# Designing a minibinder against the 5-oxoprolinase subunit PxpB

Target, PxpB from a Terrabacteria group organism (possibly one domain of it): MRVRRAGDTALLVETGDLETAHRLHAAVRKAATGQDATVTGVLDVIPGERTVLVVIDPARCDLSRLAARLPELPLPESAAGEAPAVEIPVVYDGTDVDEVAQLTGLSRNEVIERHASAAYTVAYLGFSPGFGYLTGLDPALHVPRRESPRTSVPAGSVAIAGPYAAVYPSASPGGWRLLGRTDLRLWDVTRDPPSLLQPGTRVRFVRSPEDAR

Starting binder: MSHEEIAKEFLEAFEKDLDEFVDDFLERGGSSFEVLMMRLHRFSSKAHEKAIELGVAEEYAKHMLKELKKAVRKFARKQGKDEDELVEELEAHP

The predicted pose of the binder on its target:
Amino acid sequence: MRVRRAGDTALLVETGDLETAHRLHAAVRKAATGQDATVTGVLDVIPGERTVLVVIDPARCDLSRLAARLPELPLPESAAGEAPAVEIPVVYDGTDVDEVAQLTGLSRNEVIERHASAAYTVAYLGFSPGFGYLTGLDPALHVPRRESPRTSVPAGSVAIAGPYAAVYPSASPGGWRLLGRTDLRLWDVTRDPPSLLQPGTRVRFVRSPEDAR
Amino acid sequence: MSHEEIAKEFLEAFEKDLDEFVDDFLERGGSSFEVLMMRLHRFSSKAHEKAIELGVAEEYAKHMLKELKKAVRKFARKQGKDEDELVEELEAHP
Repeated sequence: MRVRRAGDTALLVETGDLETAHRLHAAVRKAATGQDATVTGVLDVIPGERTVLVVIDPARCDLSRLAARLPELPLPESAAGEAPAVEIPVVYDGTDVDEVAQLTGLSRNEVIERHASAAYTVAYLGFSPGFGYLTGLDPALHVPRRESPRTSVPAGSVAIAGPYAAVYPSASPGGWRLLGRTDLRLWDVTRDPPSLLQPGTRVRFVRSPEDAR
Repeated sequence: MSHEEIAKEFLEAFEKDLDEFVDDFLERGGSSFEVLMMRLHRFSSKAHEKAIELGVAEEYAKHMLKELKKAVRKFARKQGKDEDELVEELEAHP
């Protein structure tokens, strides 16, 4: 675990892998609400894929002391009996399935099969509430974004780009390759929490019966 | 207040707050685009929550990318980096 300064008011912790990043994120948040004086002035903890950004109030927190403390925090173990994966039903009628098949040398069915059979984990959230970057995408499906993004990708679009899978929670511009759609709502203010996906959430895509003729 | 007035006030505040955020980020020694993107993700998430509470989430979604691009361009100019290159990277990560 390597800790670097990120300007005068933040530290970037390089964790090396996703699990350690999620454990550290949880450890810092817990310590910030407890009695650990070195983390009292932490304002925000922002997870990345293999990093954690810790933002502090410089009037209440000493970056040098925090940098020394972070590697020493006890990291919680993953809870025995992890919560079940969120299942996202998908109709694989995306406009880019055939192009992905061509780019990868796979059949249309193989693209769908490999996407649906993978076990995914939310690495971090994106700009749109409910947009989770999912790791676990089959390496055979690692294709680049479209060179020319669409002006409007519909809400519920199931997509891939590079090593990631995701679902667009709302309509927005985007260049990810569209494999299908879901009616599942990823953000809903009536839920607690409103976001279906959180860092660390496990996800599986399930081919919808409507997709099978 | 009308829906249009609420949306206008929200978007004006978002634009102002984001611009001030980038200035502060740079003033505090921020120089990493990766760190900027992590901070912008958090900033945008909080703004979207507020937009939902105010009933203006659609208006926010239509305008947020434009404002985020301005923020990235300001960062790129101040860091002597290629503006279009960094905007392209922003667009790759919704």

All structures here are computer models, and every effect on binding is predicted from them rather than measured.

## 1. Arg42→Trp

The starting binder is the first reference. Its Arg42, on helix 2, forms a salt bridge with the target's Asp44 and lies against Ile46. Can tryptophan take its place?

Result: Computed binding goes down sharply, and the model cannot place the binder reliably. Tryptophan has no charge to pair with the aspartate, and its rigid rings may fit poorly where a flexible chain lay.

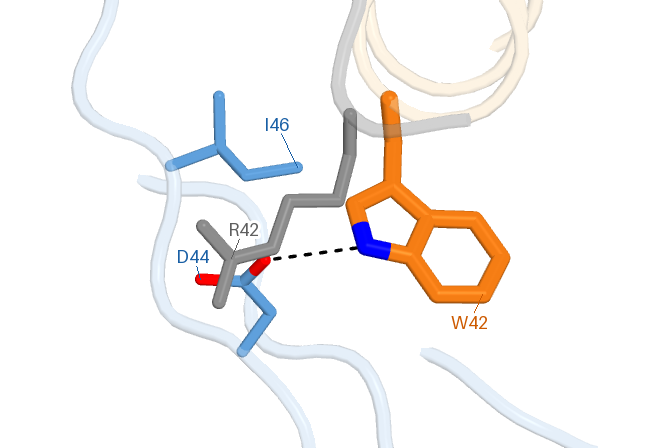
Arg42→Trp beside the target's Asp44 and Ile46, with the old side chain gray, the new one orange and target residues blue. Throughout, dashed lines are the polar contacts of just the one model drawn; only those that persist from model to model count as bonds in the text.

## 2. Met38→Leu

The binder's Met38, on helix 2, rests on the target's Leu12, Ile46 and Leu53, a hydrophobic patch on its strands. Does leucine serve equally well?

Result: The mutation is predicted to impair binding. Leucine keeps the contacts with Ile46 and Leu53 but loses Leu12, which suggests that this patch needs methionine's longer, unbranched reach.

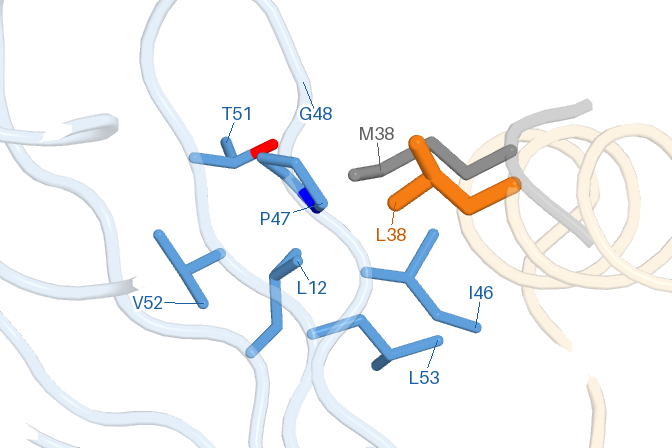
Met38→Leu among target residues including Leu12, Ile46 and Leu53.

## 3. Arg39→Leu and Glu49→Gln

On binder helix 2, Arg39 lies across the target's Leu53 and Val55, while Glu49 leans on its Trp187. With such nonpolar partners, what happens when both charges go?

Result: Predicted affinity decreases steeply, and no dependable bound arrangement emerges. Neither old residue formed a salt bridge with the target, so the contacts offer no clear explanation, and either mutation could be responsible.

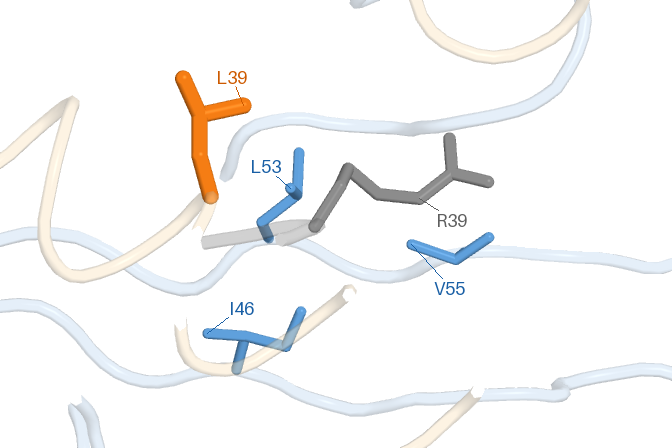
Arg39→Leu near the target's Ile46, Leu53 and Val55.

## 4. Arg42→Tyr and Ile52→Val

The binder's Arg42 pairs with the target's Asp44, and Ile52, further along helix 2, contacts the target's Trp187 and Val189. How do tyrosine and a shorter valine fare?

Result: This design ranks far lower. Tyrosine lies against the target's Leu43, Asp44 and Ile46 without a salt bridge, and valine only grazes its partners. The binder's Lys46 also loses its bridge to Asp44, and contacts with the target's Thr9 and Phe127 fall away. Lost charge pairing is a likely cause, though the mutations are not separated.

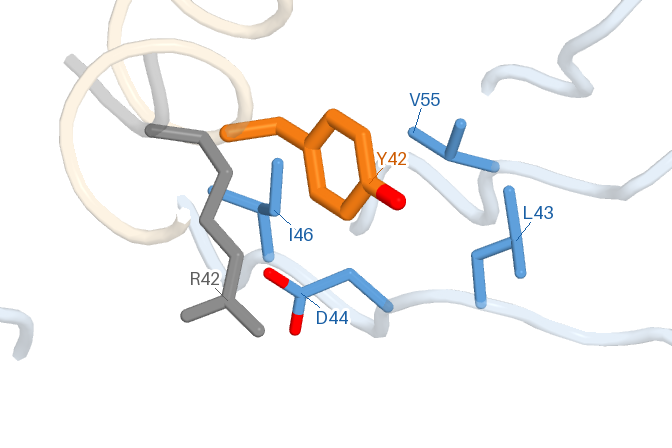
Arg42→Tyr with the target's Leu43, Asp44, Ile46 and Val55.

## 5. Gly30→Phe and Val35→Ser

The binder's Gly30, in the loop before helix 2, just brushes the target's Gly7. Val35, in that helix, sits against the target's Ala6 and Leu53. What comes of enlarging one and making the other polar?

Result: The pair is predicted to diminish binding greatly. Phenylalanine reaches the target's Ala6 and Ala10, but serine hardly meets Leu53, and the binder's Ile52 slips off Val189. A hydroxyl probably suits this hydrophobic patch poorly, and the loop may also miss glycine's flexibility.

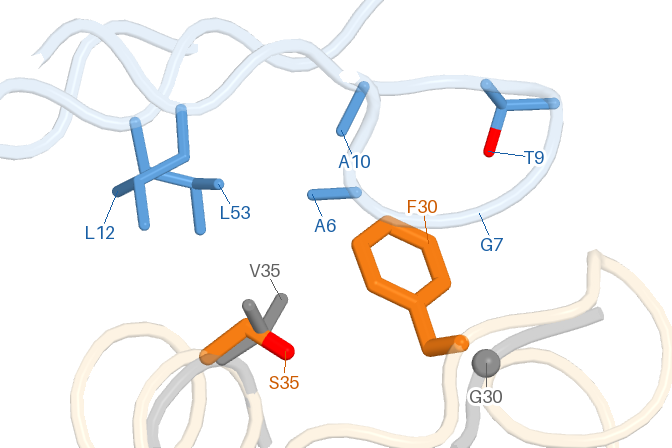
Gly30→Phe and Val35→Ser near the target's Ala6, Gly7, Ala10 and Leu53.

## 6. Glu34→Val and Glu88→Ala

These binder glutamates make only marginal contact, Glu34 on helix 2 with the target's Leu12 and Thr51, and Glu88 on helix 4 with its Arg145. Do they matter?

Result: Computed binding goes down. Neither replacement keeps a lasting contact with the target. Such faint interactions explain little, although Glu88 may have offered some longer-range attraction to Arg145.

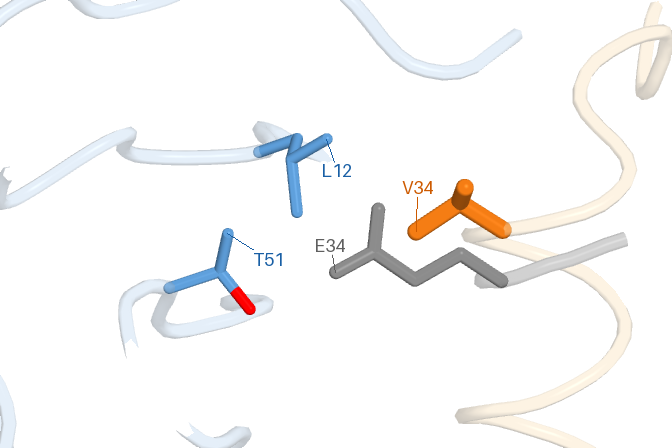
Glu34→Val beside the target's Leu12 and Thr51.

## 7. Ile52→Ala

The binder's Ile52 rests on the target's Trp187 and Val189. What does trimming it to a methyl group do?

Result: Predicted affinity stays about the same, and the reference is kept. Alanine scarcely reaches either partner. Elsewhere, the binder's His41 gains a hydrogen bond to the backbone of the target's Leu125, while Ser44 stops resting on Phe127. Bulk at position 52 appears dispensable, which points to Arg42→Tyr as the likelier cause in trial 4.

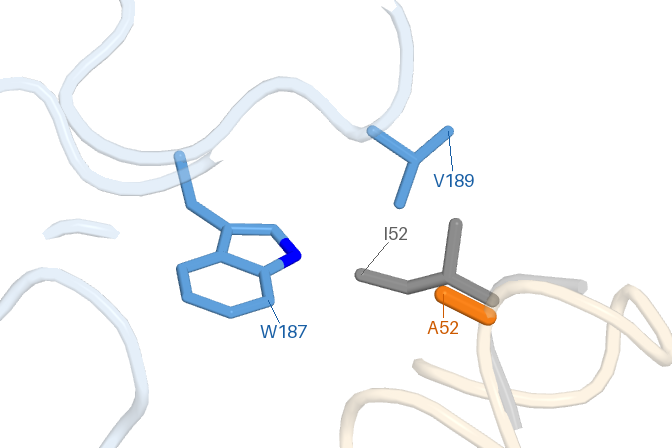
Ile52→Ala next to the target's Trp187 and Val189.

## 8. Met64→Arg and Ala92→Glu

The binder's Met64, on helix 3, skims the target's Phe127 and Ser128. Ala92, on helix 4, is similarly loose against the target's Arg145 and Trp176. What do charged residues do here?

Result: Predicted affinity increases, and this design becomes the reference. Arg64 hydrogen-bonds to Ser128. Glu92 forms a salt bridge with Arg145, and its backbone hydrogen-bonds to Trp176, while the binder's Ile52 leaves Val189. Both new side chains find complementary polar partners, a plausible source of the gain, but their shares are unknown.

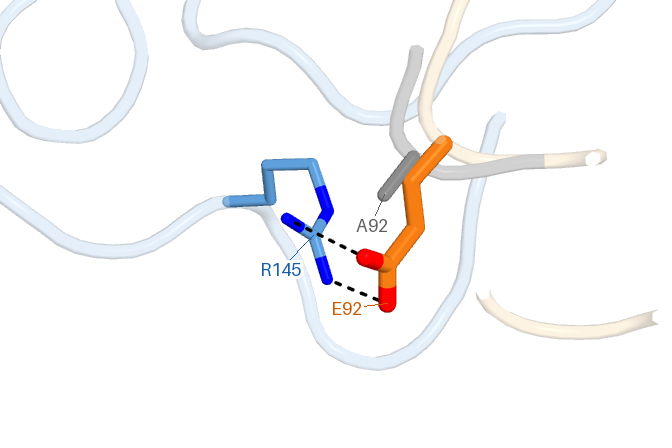
Ala92→Glu beside the target's Arg145.

## 9. Gly29→Leu and Leu90→Glu

The binder's Gly29, in the loop after helix 1, lightly touches the target's Gly7. Leu90, on helix 4, presses against the target's Phe127. How does the interface respond to these two mutations?

Result: The design ranks much lower, with its position on the target left uncertain. A carboxylate is probably a poor neighbour for the Phe127 ring, and leucine may strain a turn made with glycine. Either could account for the drop.

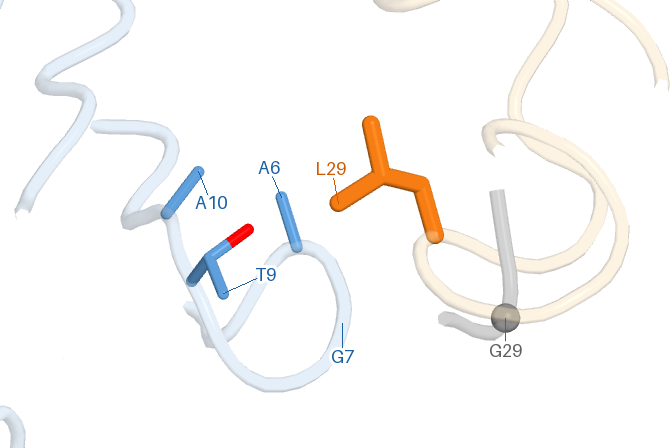
Gly29→Leu near the target's Ala6, Gly7, Thr9 and Ala10.

## 10. His41→Ala and Ser44→Ala

In the reference, the binder's His41 hydrogen-bonds to the backbone of the target's Leu125 and contacts Gly126 and Phe127. The binder's Ser44, a turn along helix 2, also meets Phe127. What if both become alanine?

Result: The pair is predicted to improve binding and is carried into the new reference. Both alanines lie against Phe127. The histidine's hydrogen bond is gone, as are the binder's Ile52 contact with Trp187 and Glu92 backbone bond to Trp176. Small, nonpolar, helix-favoring residues may seat the ring more comfortably, though neither mutation is tested alone.

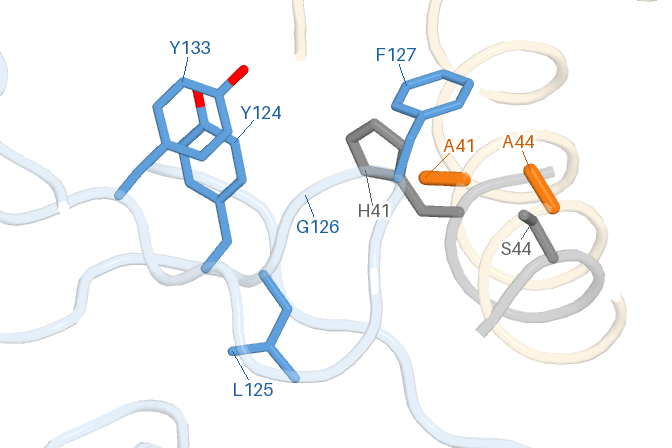
His41→Ala and Ser44→Ala around the target's Leu125, Gly126 and Phe127.

## 11. Arg42→Asn and Ala44→Arg

The binder's Arg42 still bridges to the target's Asp44, and its new Ala44 touches the target's Phe127. Can the arginine move two places along, leaving asparagine behind?

Result: Computed binding goes down a long way, and the model settles on no convincing complex. Asparagine is short and neutral, so it cannot supply the salt bridge, and arginine may crowd Phe127. Like tryptophan and tyrosine, it removes the positive charge from position 42.

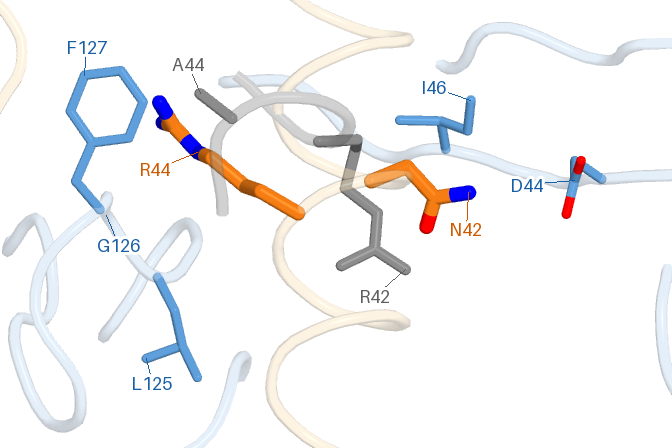
Arg42→Asn and Ala44→Arg with the target's Asp44, Ile46 and Phe127.

## 12. Arg28→Glu and His48→Trp

The binder's Arg28, on helix 1, makes a backbone-to-backbone hydrogen bond with the target's Asp8 and lies against Thr9. His48, on helix 2, contacts the target's Pro129. What follows from a charge reversal and a larger ring?

Result: Predicted affinity decreases. Yet Glu28 keeps the old contacts and adds a hydrogen bond to Thr9, and Trp48 spreads over the target's Ser128, Pro129, Ser170 and Ser172. The contacts do not explain the loss, though a negative charge near Asp8 could be unfavorable.

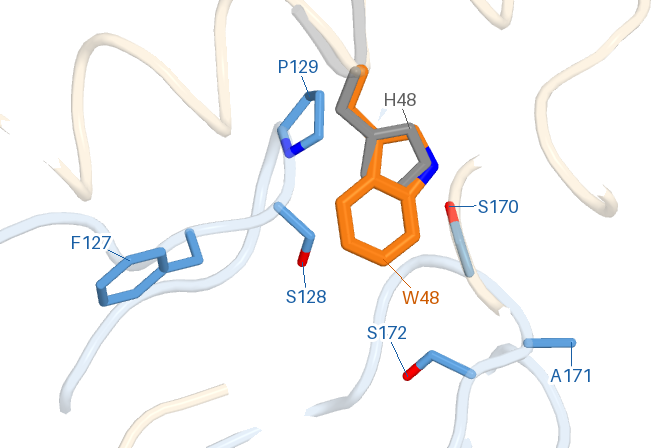
His48→Trp among target residues including Ser128, Pro129, Ser170 and Ser172.

## 13. Arg28→Glu and Met38→Leu

The binder's Arg28 sits by the target's Asp8 and Thr9, and Met38 covers its Leu12, Ile46 and Leu53. How do these previously tried mutations behave together?

Result: The combination ranks lower. Glu28 again bonds to Thr9, and Leu38 again misses Leu12. The binder's tail also shifts, with His93 engaging the target's Phe127 and Tyr133 as Pro94 loses its bonds to them, and Leu40 leaves Phe127. Trial 2 suggests that Met38→Leu could be enough to cause the decline.

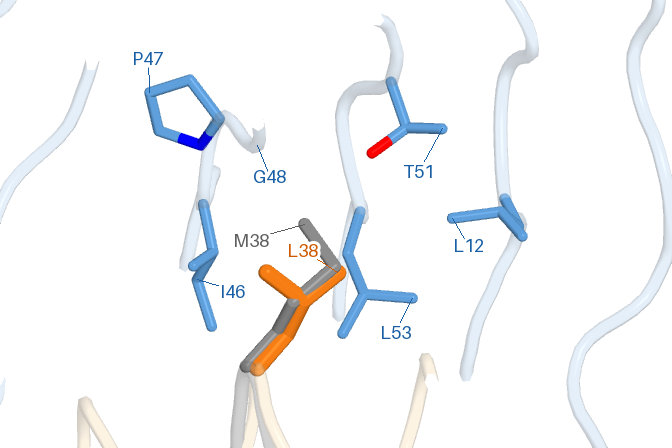
Met38→Leu with target residues including Leu12, Ile46, Thr51 and Leu53.

## 14. Glu34→Arg and Ala41→Leu

On binder helix 2, Glu34 grazes the target's Leu12 and Thr51, and Ala41 rests on its Phe127. What do longer side chains bring?

Result: These mutations are predicted to impair binding severely. Arg34 makes only glancing contacts, now including the target's Glu14, while Leu41 meets Tyr124, Gly126 and Phe127. The binder's His93 gains contact with Phe127 and Tyr133, but Pro94 loses its bond to Tyr133. Branched leucine may fit awkwardly against this loop, although both trials that replace Glu34 rank lower, so that residue may matter too.

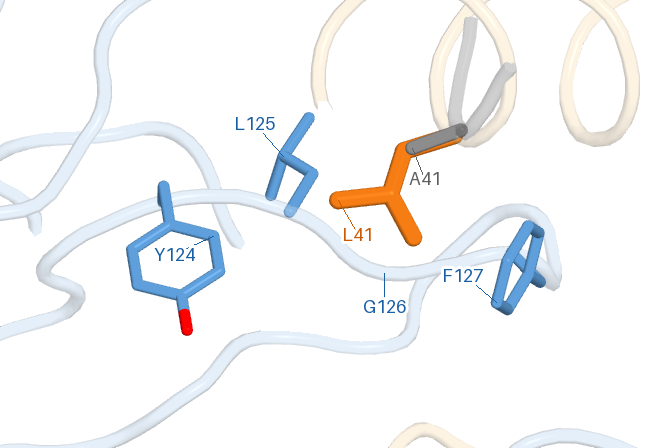
Ala41→Leu against the target's Tyr124, Leu125, Gly126 and Phe127.

## 15. Pro94→Phe

The binder's C-terminal Pro94 touches the target's Phe131 and Trp176, and its backbone hydrogen-bonds to Phe127 and Tyr133. What does an aromatic residue do here?

Result: The mutation is predicted to boost binding and is kept. Phe94 lies against Phe127, and its backbone now bonds to the target's Tyr168 and Gly175. The binder's Ser45 gains contact with Phe127 and Ser128, and His48 hydrogen-bonds to Ser128, while Met37 and Leu40 leave Phe127. Aromatic packing and a backbone freed from proline's ring probably let the tail settle better.

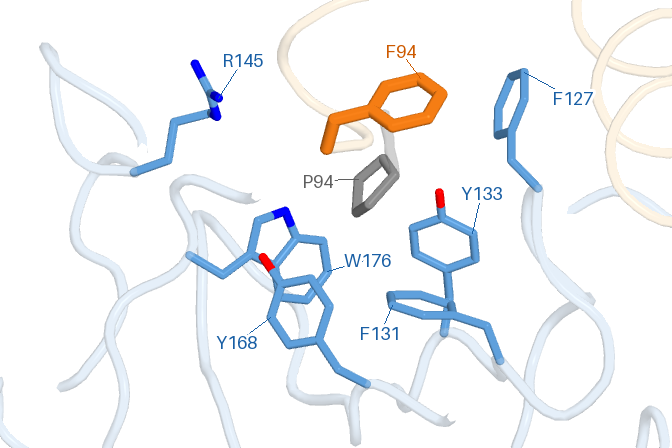
Pro94→Phe among target residues including Phe127, Tyr133, Tyr168 and Trp176.

## What the predictions favor for this target

The best design comes from trial 15 and ranks far higher than the start in predicted binding, with a confidently modelled interface. It carries His41→Ala, Ser44→Ala, Met64→Arg, Ala92→Glu and Pro94→Phe.

Final binder: MSHEEIAKEFLEAFEKDLDEFVDDFLERGGSSFEVLMMRLARFASKAHEKAIELGVAEEYAKHRLKELKKAVRKFARKQGKDEDELVEELEEHF

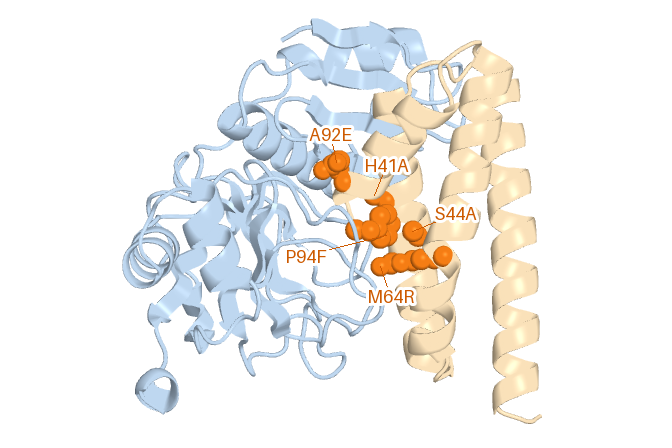
The final complex, with the target pale blue, the binder pale orange and side chains that differ from the start as orange spheres.

On the target's strands, the predictions favor hydrophobic cover for Leu12, Ile46 and Leu53 from the binder's Val35 and long Met38. They also favor keeping Arg39 over Leu53 and Val55, and a positive Arg42 opposite Asp44.

Around the target's Phe127, they favor alanines at binder positions 41 and 44, with larger nonpolar residues at 68, 90 and 94. Polar partners suit the edges: the binder's His48 and Arg64 for the target's Ser128, and Glu92 beside Arg145, although that salt bridge is absent from the final model. Position 52 needs little bulk.

The clearest changes to avoid are neutral replacements for the binder's Arg42 and leucine at 38. Evidence from paired mutations also argues, less firmly, against serine at 35, leucine at 41, charges at 44 or 90, and replacing Glu34 or the loop glycines 29 and 30. Added contacts alone are no guarantee of higher predicted affinity.